# A nanobody against archaeal Gar1

Target, the H/ACA RNA-protein complex component Gar1 from Archaea: MLYLSSQFKKSSHLKLKNWIRLNLAYLGLSKKHAIFRARRWEKSLERIFKKTLYTEKYEEIGKIHDIFGPVKMPFISVKVQNEDFDPHGKFYAKLT

Starting nanobody, numbered sequentially along its chain: EVQLVESGGGLVQAGGSLRLSCVASGIILKDRVSAWYRQPPGNERDWVATILPFITEYADSVKGRFTVSRDNAKNTLYLQMNSLEPEDTATYYCWDSEEKIWGQGTLVTVSS

This is the structural model for those sequences.
């Protein structure tokens, strides 16, 4: 059985694999940074540093600028490009 | 030059209260992310509390006992510590998220 691997497999599959769902609670703005609290955190998630954060509607929020505070439930700052994002719902980081 | 200066530490009996202050110069604390950390004797620095413009977050060990606040007119961060326990003995530091600087700290000793 052969798949035509060109357009279909390459585009869709890579984008889905390069996203990570984050369990974040939005806390508010500080200057041009949106501040979140991470509810479930593990060290492997540090790879989101400098990646772009999105809403569940795939609207771009901005670039993850800093991760700080307690290791198990850190704060995450995001330099915003769009301050009018929906703060309720899930958030995703694009790893590429 | 940017400076954070903590004060208000001292010796207090368990169950007592103490209010720490952190006066900032060279930066304006309004609308920033600021925090308190503490370093118990012989241990690593621990997170205590964080303040944003409209919300505060606390370490579980201090929730309900400590309150962080900010007086923007005085450019000062406060930590009100109530129901103090010997485990709260530490040097307390304020911290600024953008400059990533610490004050020199103020020692709090809670005796039993």
């Amino acid at each position: 059985m052969l798949y035509l691997s060109s357009q279909f497999k390459k585009s869709s599959h890579l984008k889905l694999k390069n996203w990570i769902r984050l369990n974040l609670a939005y806390l508010g703005l500080s200057k041009k940074h949106a501040i979140f609290r991470a509810r479930r955190w593990e060290k492997s998630l540090e790879r989101i540093f400098k990646k772009t954060l999105y809403t569940e509607k795939y609207e771009e929020i901005g670039k993850i600028h800093d991760i700080f505070g307690p290791v198990k439930m850190p704060f995450i700052s995001v330099k915003v490009q769009n301050e009018d994002f929906d703060p309720h719902g899930k958030f995703y980081a694009k790893l590429t | 030059e940017v400076q954070l200066v903590e004060s208000g530490g001292g010796l207090v009996q368990a169950g007592g209260s103490l209010r720490l202050s952190c006066v900032a110069s060279g930066i304006i604390l309004k609308d920033r992310v600021s925090a308190w950390y503490r370093q118990p004797p012989g241990n690593e620095r621990d997170w205590v509390a964080t303040i944003l413009p409209f919300i505060t977050e606390y370490a579980d060990s201090v929730k309900g006992r400590f309150t962080v606040s900010r007086d923007n007119a005085k450019n000062t961060l406060y930590l009100q510590m109530n129901s103090l326990e010997p485990e709260d003995t530490a040097t307390y530091y304020c911290w600024d998220s953008e400059e990533k600087i610490w004050g020199q700290g103020t020692l709090v000793t809670v005796s039993s």

The site lies mostly on Gar1's strands, where nonpolar Leu27, Ile35, Phe68 and Phe75 accompany polar Ser30, His33, Arg37, His65, Asp66 and Ser77. Loops add Lys31, Gly69 and Pro70. All complexes described here are computer models, and every binding outcome is predicted from them rather than measured. The starting nanobody is the first lead.

## 1. I55Y

Ile55, in the binder's CDR2, rests against target Leu27. With tyrosine there, predicted binding is greatly reduced, and no reliable pose emerges. The larger, hydroxyl-bearing ring may fit this nonpolar contact poorly.

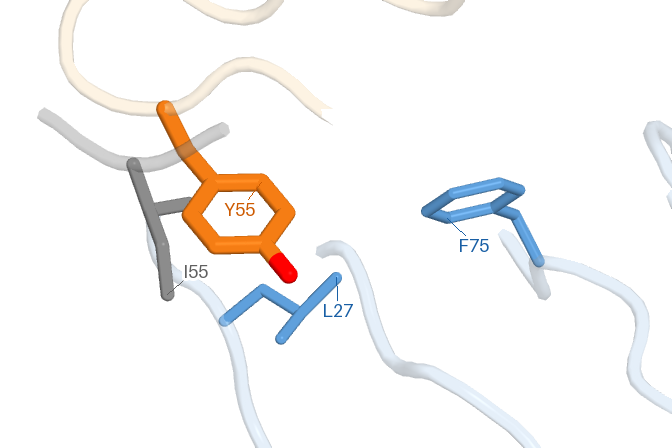
I55Y near target Leu27 and Phe75, with the old side chain gray, the new one orange and target residues blue. The close-ups each come from a single predicted structure, whose polar contacts are dashed; a bond that most other predictions lack is treated as absent in the text.

## 2. L52P, E98S and K100W

Leu52 in CDR2 contacts target Leu27 and Ile35. In CDR3, Glu98 grazes target Lys31, and Lys100 forms a salt bridge with target Asp66. The variant comes out far behind in the prediction, its placement uncertain. Proline may distort CDR2 and tryptophan cannot form the salt bridge, but their effects are inseparable.

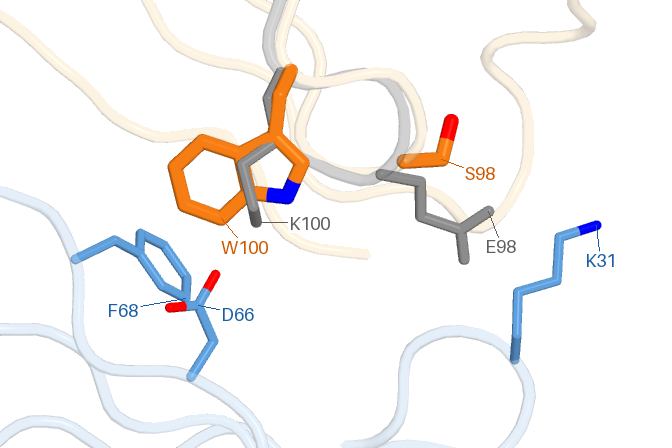
K100W and E98S, overlaid on the earlier pose, with target Lys31, Asp66 and Phe68.

## 3. R32K, T50D and K100S

Arg32 in CDR1 brushes target Ser30 and Lys31, Thr50 in CDR2 meets target Phe75, and Lys100 pairs with target Asp66. Predicted binding is sharply reduced, with no dependable complex. A carboxylate beside a nonpolar ring is one plausible cost.

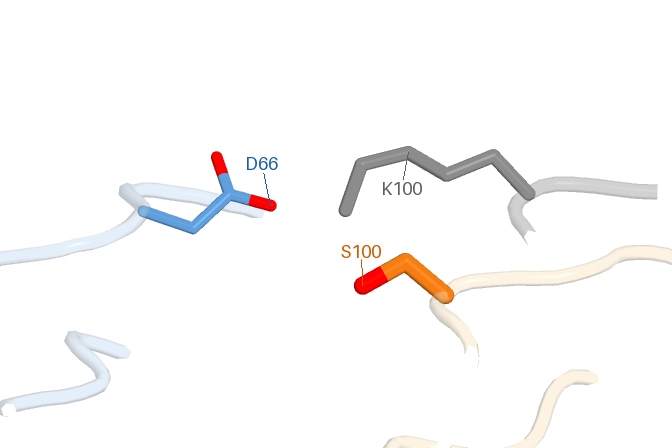
K100S beside target Asp66.

## 4. V33I, L52Y and E98Q

Val33 in CDR1 lies against target Ile35 and Phe68, Leu52 against target Leu27 and Ile35, and Glu98 just reaches target Lys31. This combination falls well behind in the prediction and finds no clear pose. Enlarging two residues that share target Ile35 may crowd the interface.

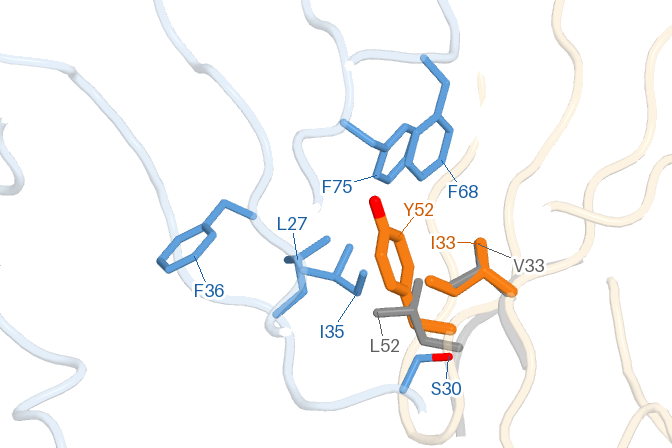
L52Y and V33I, overlaid on the earlier pose, near target Leu27, Ile35, Phe68 and Phe75.

## 5. D31I, T50G and P53L

Asp31 in CDR1 contacts target Lys31 and hydrogen-bonds through its backbone to target Ser30. Thr50 touches target Phe75, while Pro53 skims target Leu29. Predicted binding is much reduced, and the docking is unresolved. Adding glycine and removing proline could both loosen CDR2.

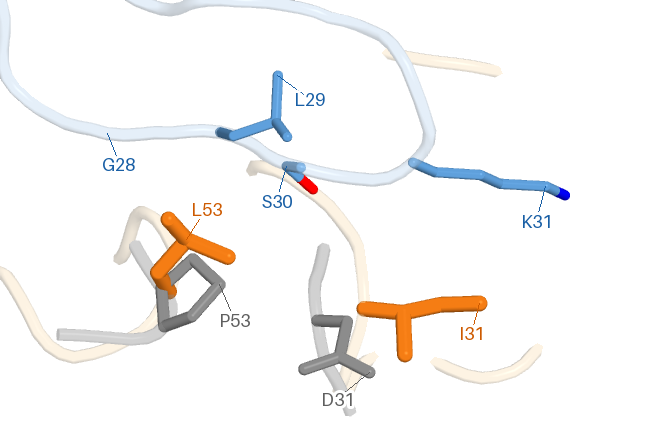
D31I and P53L with target Gly28, Leu29, Ser30 and Lys31.

## 6. L52F, S97L and E98Q

Leu52 contacts target Leu27 and Ile35, Ser97 in CDR3 has no steady partner, and Glu98 grazes target Lys31. The variant comes out ahead in the prediction and becomes the current lead.

The pose shifts. Phe52 meets target Ile35, Phe68 and Phe75, and Leu97 lies against target His65, Asp66, Phe68 and Ser77, while Gln98 makes only light contact. Framework Tyr37 gains a hydrogen bond to target Gly69's backbone, although binder residues 31, 33 and 50 lose some packing. Covering target Phe68 with two nonpolar side chains probably helps, but neither substitution is tested alone.

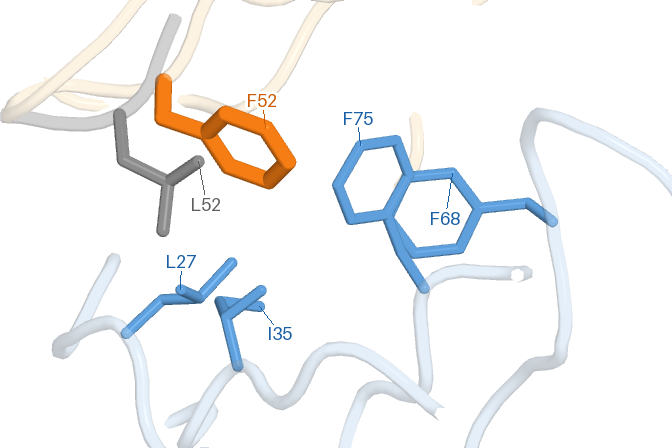
L52F among target Leu27, Ile35, Phe68 and Phe75.

## 7. T50V, F54L and L97Y

Thr50 lightly touches target Phe68 and Phe75. Phe54 in CDR2 covers target Leu27, Gly28, Leu29 and Ile35, and Leu97 holds its new place by target Phe68. Predicted binding is heavily reduced, leaving no trustworthy pose. Leucine may cover too little at 54, or tyrosine demand too much room at 97.

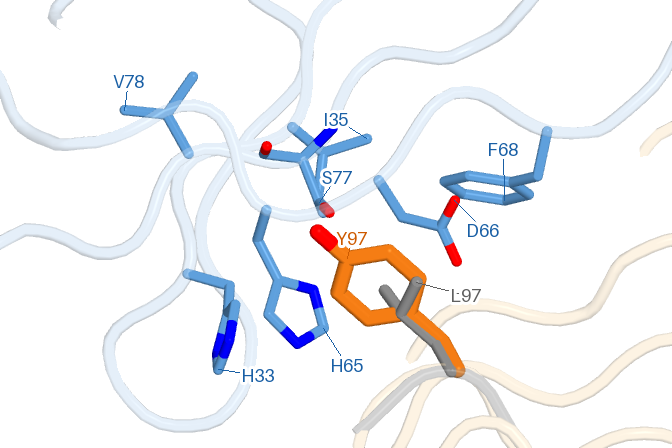
L97Y, overlaid on the earlier pose, near target His65, Asp66, Phe68 and Ser77.

## 8. D31S, F54Y and Q98A

Asp31's backbone bonds to target Ser30, Phe54 covers the patch around target Leu27, and Gln98 brushes target Lys31, His33 and His65. The prediction puts this variant far behind, without a settled orientation. A hydroxyl at 54 might be buried with no partner, though the other substitutions could also contribute.

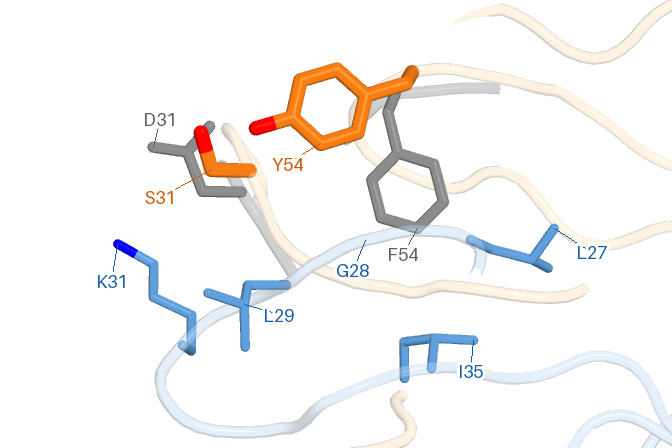
F54Y and D31S near target Leu27, Leu29, Lys31 and Ile35.

## 9. S34N

Ser34, in CDR1, has no steady contact with Gar1. Predicted binding is greatly improved, and the variant takes over as the current lead.

Asn34 has no steady target contact either. Elsewhere, Gln98 gains hydrogen bonds to target Ser30, including its backbone, Val33 regains target Ile35, and Arg32 eases off target Lys31. The effect appears indirect, perhaps through better positioning of CDR1 and CDR3.

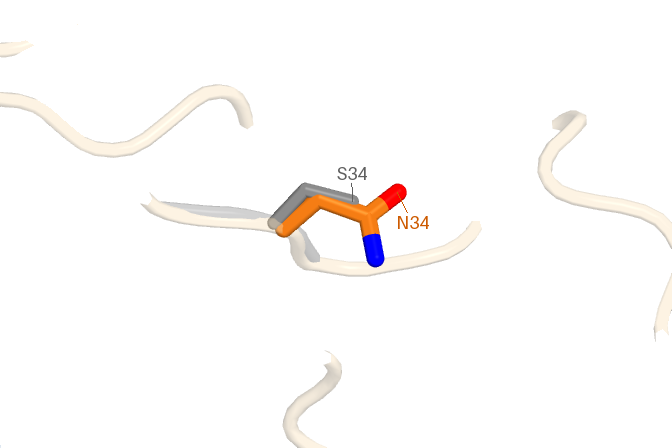
S34N, with no target residue close enough to be drawn.

## 10. D31T, P53R and L97I

Asp31 and Pro53 both contact target Ser30, while Leu97 sits against target His65, Asp66, Phe68 and Ser77. The variant trails by a wide margin in the prediction and cannot be placed reliably. Arginine removes proline's restraint, and isoleucine branches closer to the backbone than leucine; either could spoil the fit.

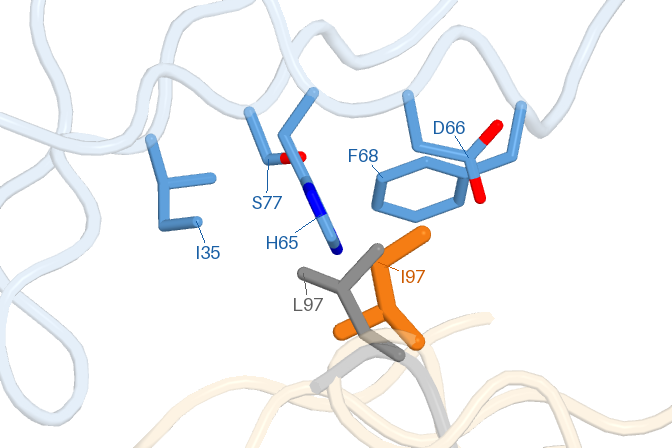
L97I among target Ile35, His65, Asp66, Phe68 and Ser77.

## 11. D31N

Asp31 hydrogen-bonds to target Ser30 through its backbone. With the neutral amide, predicted binding is reduced. That bond survives and Arg32 settles against target Lys31, but Gln98 loses its bonds to target Ser30. Aspartate's charge, near the target lysine, may help organize this polar region.

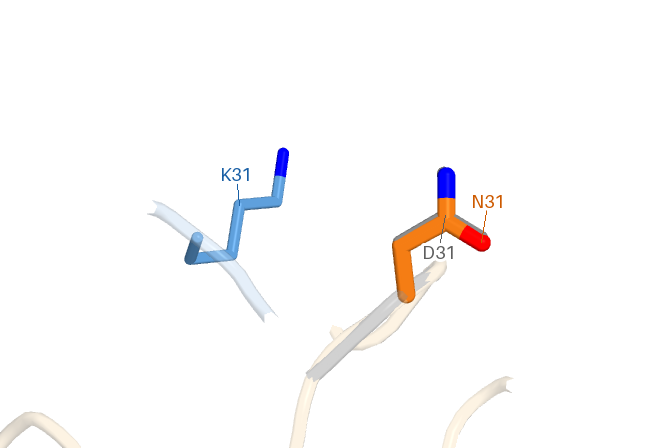
D31N beside target Lys31.

## 12. V33T, I55G and K100S

Val33 contacts target Ile35 and Phe68, and Ile55 by now has no steady partner. Lys100 lies against target His65 and Asp66, hydrogen-bonding to the histidine's backbone. Predicted binding is improved, making this the current lead.

Thr33 keeps target Phe68 and adds backbone and side-chain hydrogen bonds to target Ser30. Gly55 stays out of contact, Ser100 only grazes its neighbors, and Asp31 and Trp95 gain packing on target Lys31 and Asp66, respectively. Threonine, valine's shape with a hydroxyl, plausibly suits this polar–nonpolar border, though the gain belongs to the trio. K100S also appeared in variant 3, so it is tolerable in at least some settings.

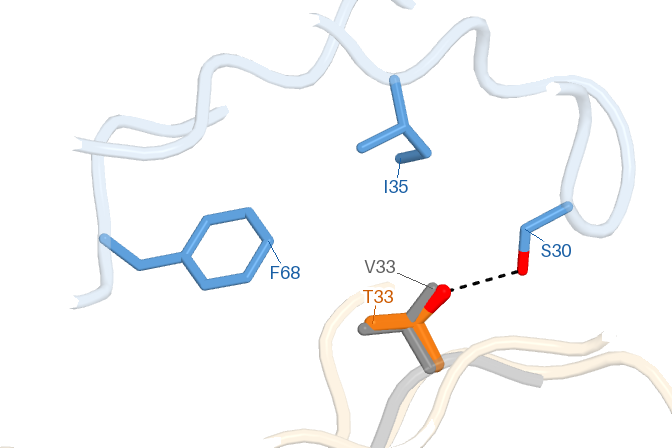
V33T with target Ser30, Ile35 and Phe68.

## 13. K30L, F52V and P53M

The binder's Lys30, in CDR1, skims target Lys31. Phe52 spans target Ile35, Phe68 and Phe75, and Pro53 meets target Ser30. Predicted binding is severely reduced, and no convincing complex forms. Valine is probably too short to replace the ring, and losing proline may compound this.

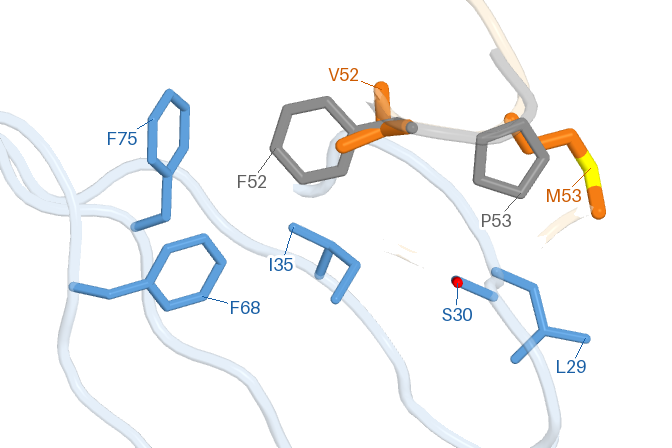
F52V and P53M, overlaid on the earlier pose, near target Ser30, Ile35, Phe68 and Phe75.

## 14. D31G, R32Y and E57Q

Asp31 engages target Ser30 and Lys31, which Arg32 only brushes. Glu57 in CDR2 rests on target Phe75. The variant comes out behind in the prediction.

Gln57 gains a hydrogen bond to target Arg37, Ser100 gains one to target Asp66, and Tyr32 contacts target Lys31. However, Gly31 loses its backbone bond, and Gln98 lets go of target Ser30 and Lys31. These losses seem to outweigh the additions.

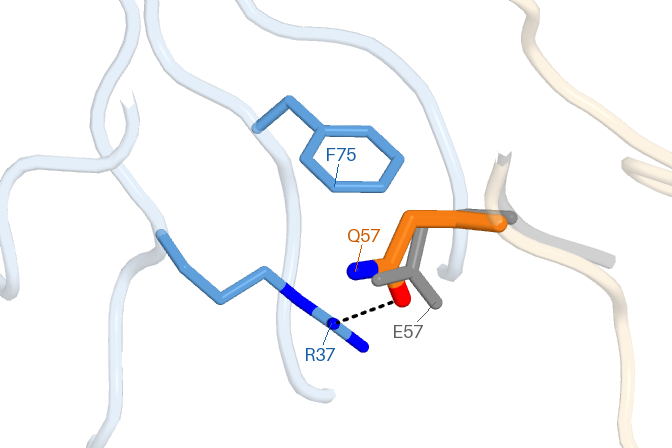
E57Q with target Arg37 and Phe75.

## 15. T33I

Thr33 hydrogen-bonds to target Ser30 and touches target Phe68. The prediction places isoleucine behind the current lead. Ile33 contacts target Ser30, Ile35 and Phe68 but forms neither of threonine's hydrogen bonds, and Arg32 replaces Asp31 against target Lys31. Extra nonpolar contact apparently cannot repay the lost polar pairing.

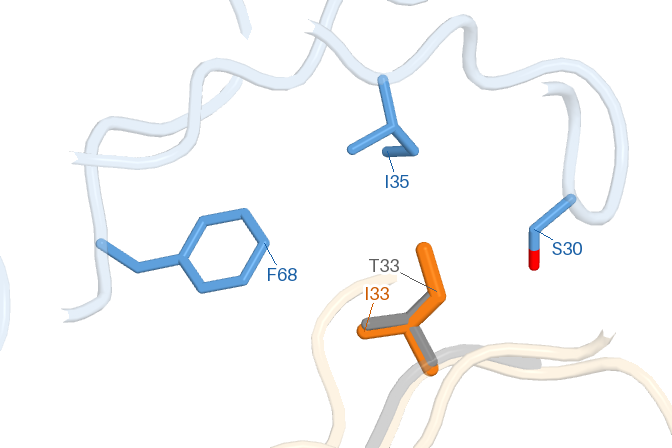
T33I near target Ser30, Ile35 and Phe68.

## 16. F52Y

Phe52 sits among target Ile35, Phe68 and Phe75. Adding a hydroxyl reduces predicted binding. Tyr52 keeps only target Phe75, which Thr50 now also contacts, and Phe54 loses target Ile35. The polar tip probably displaces the ring from its nonpolar surroundings.

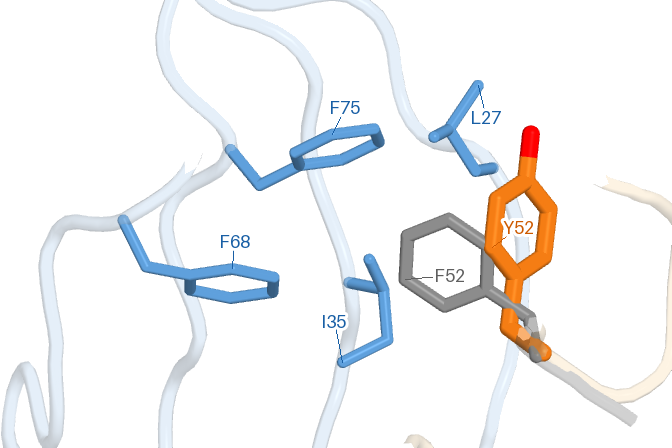
F52Y with target Leu27, Ile35, Phe68 and Phe75.

## 17. L97P

Leu97 contacts target His65, Asp66, Phe68 and Ser77, and its backbone hydrogen-bonds to that histidine. Proline comes out far behind in the prediction.

Pro97 retains only target Asp66 and Phe68. Although Gln98 takes up a backbone bond to target His65, both Phe52 and Trp95 lose target Phe68. Proline has less reach and no backbone NH, and the disturbance seems to spread through the nonpolar core.

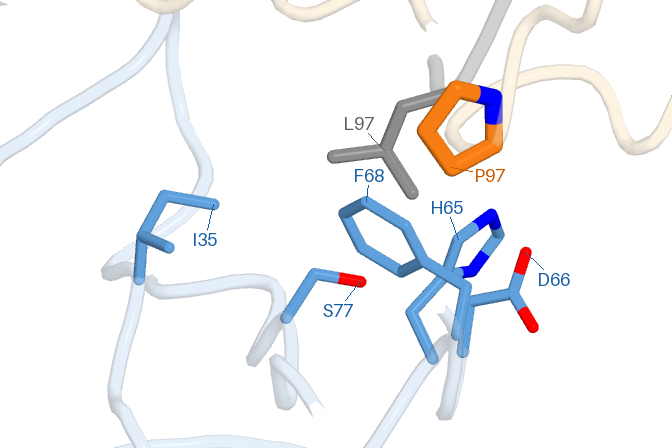
L97P among target Ile35, His65, Asp66, Phe68 and Ser77.

## 18. R32W

Arg32 makes only glancing contact with target Ser30 and Lys31. Predicted binding is reduced with tryptophan. Trp32 lies against target Lys31 and His33, and Ser100 bonds to target Asp66, but Gln98 loses target Ser30 and Lys31. As with tyrosine in variant 14, the ring may displace a more valuable neighbor.

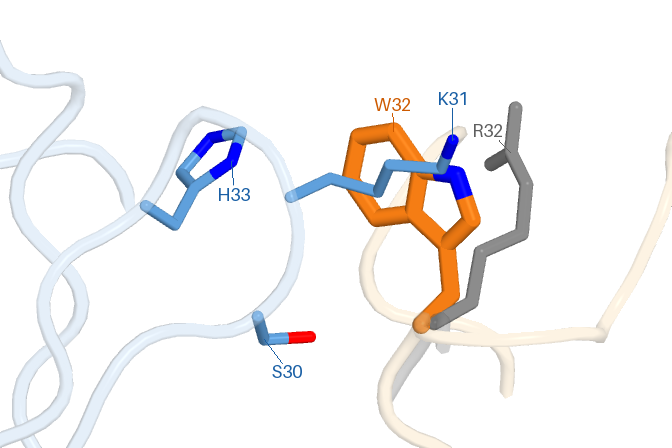
R32W near target Ser30, Lys31 and His33.

## What Gar1 asks of a binder

The best design is variant 12, far ahead of the start in predicted binding and with a confidently modeled interface. It carries V33T, S34N, L52F, I55G, S97L, E98Q and K100S.

Its sequence: EVQLVESGGGLVQAGGSLRLSCVASGIILKDRTNAWYRQPPGNERDWVATIFPFGTEYADSVKGRFTVSRDNAKNTLYLQMNSLEPEDTATYYCWDLQESIWGQGTLVTVSS

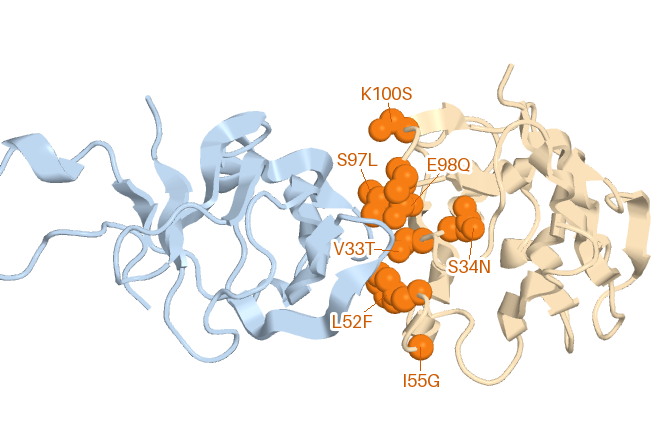
The final complex, with the target pale blue, the binder pale orange and side chains that differ from the start as orange spheres.

The predictions favor a nonpolar core around target Ile35, Phe68 and Phe75, with phenylalanine at binder position 52 and leucine at 97, supported by Phe54 and Trp95. Framework Tyr37 and Trp47 extend the interface to the target's Gly69 loop.

Beside target Ser30 and Lys31, they favor polar residues: aspartate at binder position 31, threonine at 33 and glutamine at 98, with asparagine at 34 apparently helping indirectly. Positions 55 and 100 can be small in the final pose.

They disfavor tyrosine at 52, proline at 97, isoleucine at 33 and aromatic bulk at 32. Replacing Pro53 or Phe54 also fares poorly, though only combinations test this. Above all, new contacts deserve caution when they cost the core its packing or Gln98 its hydrogen bonds to target Ser30.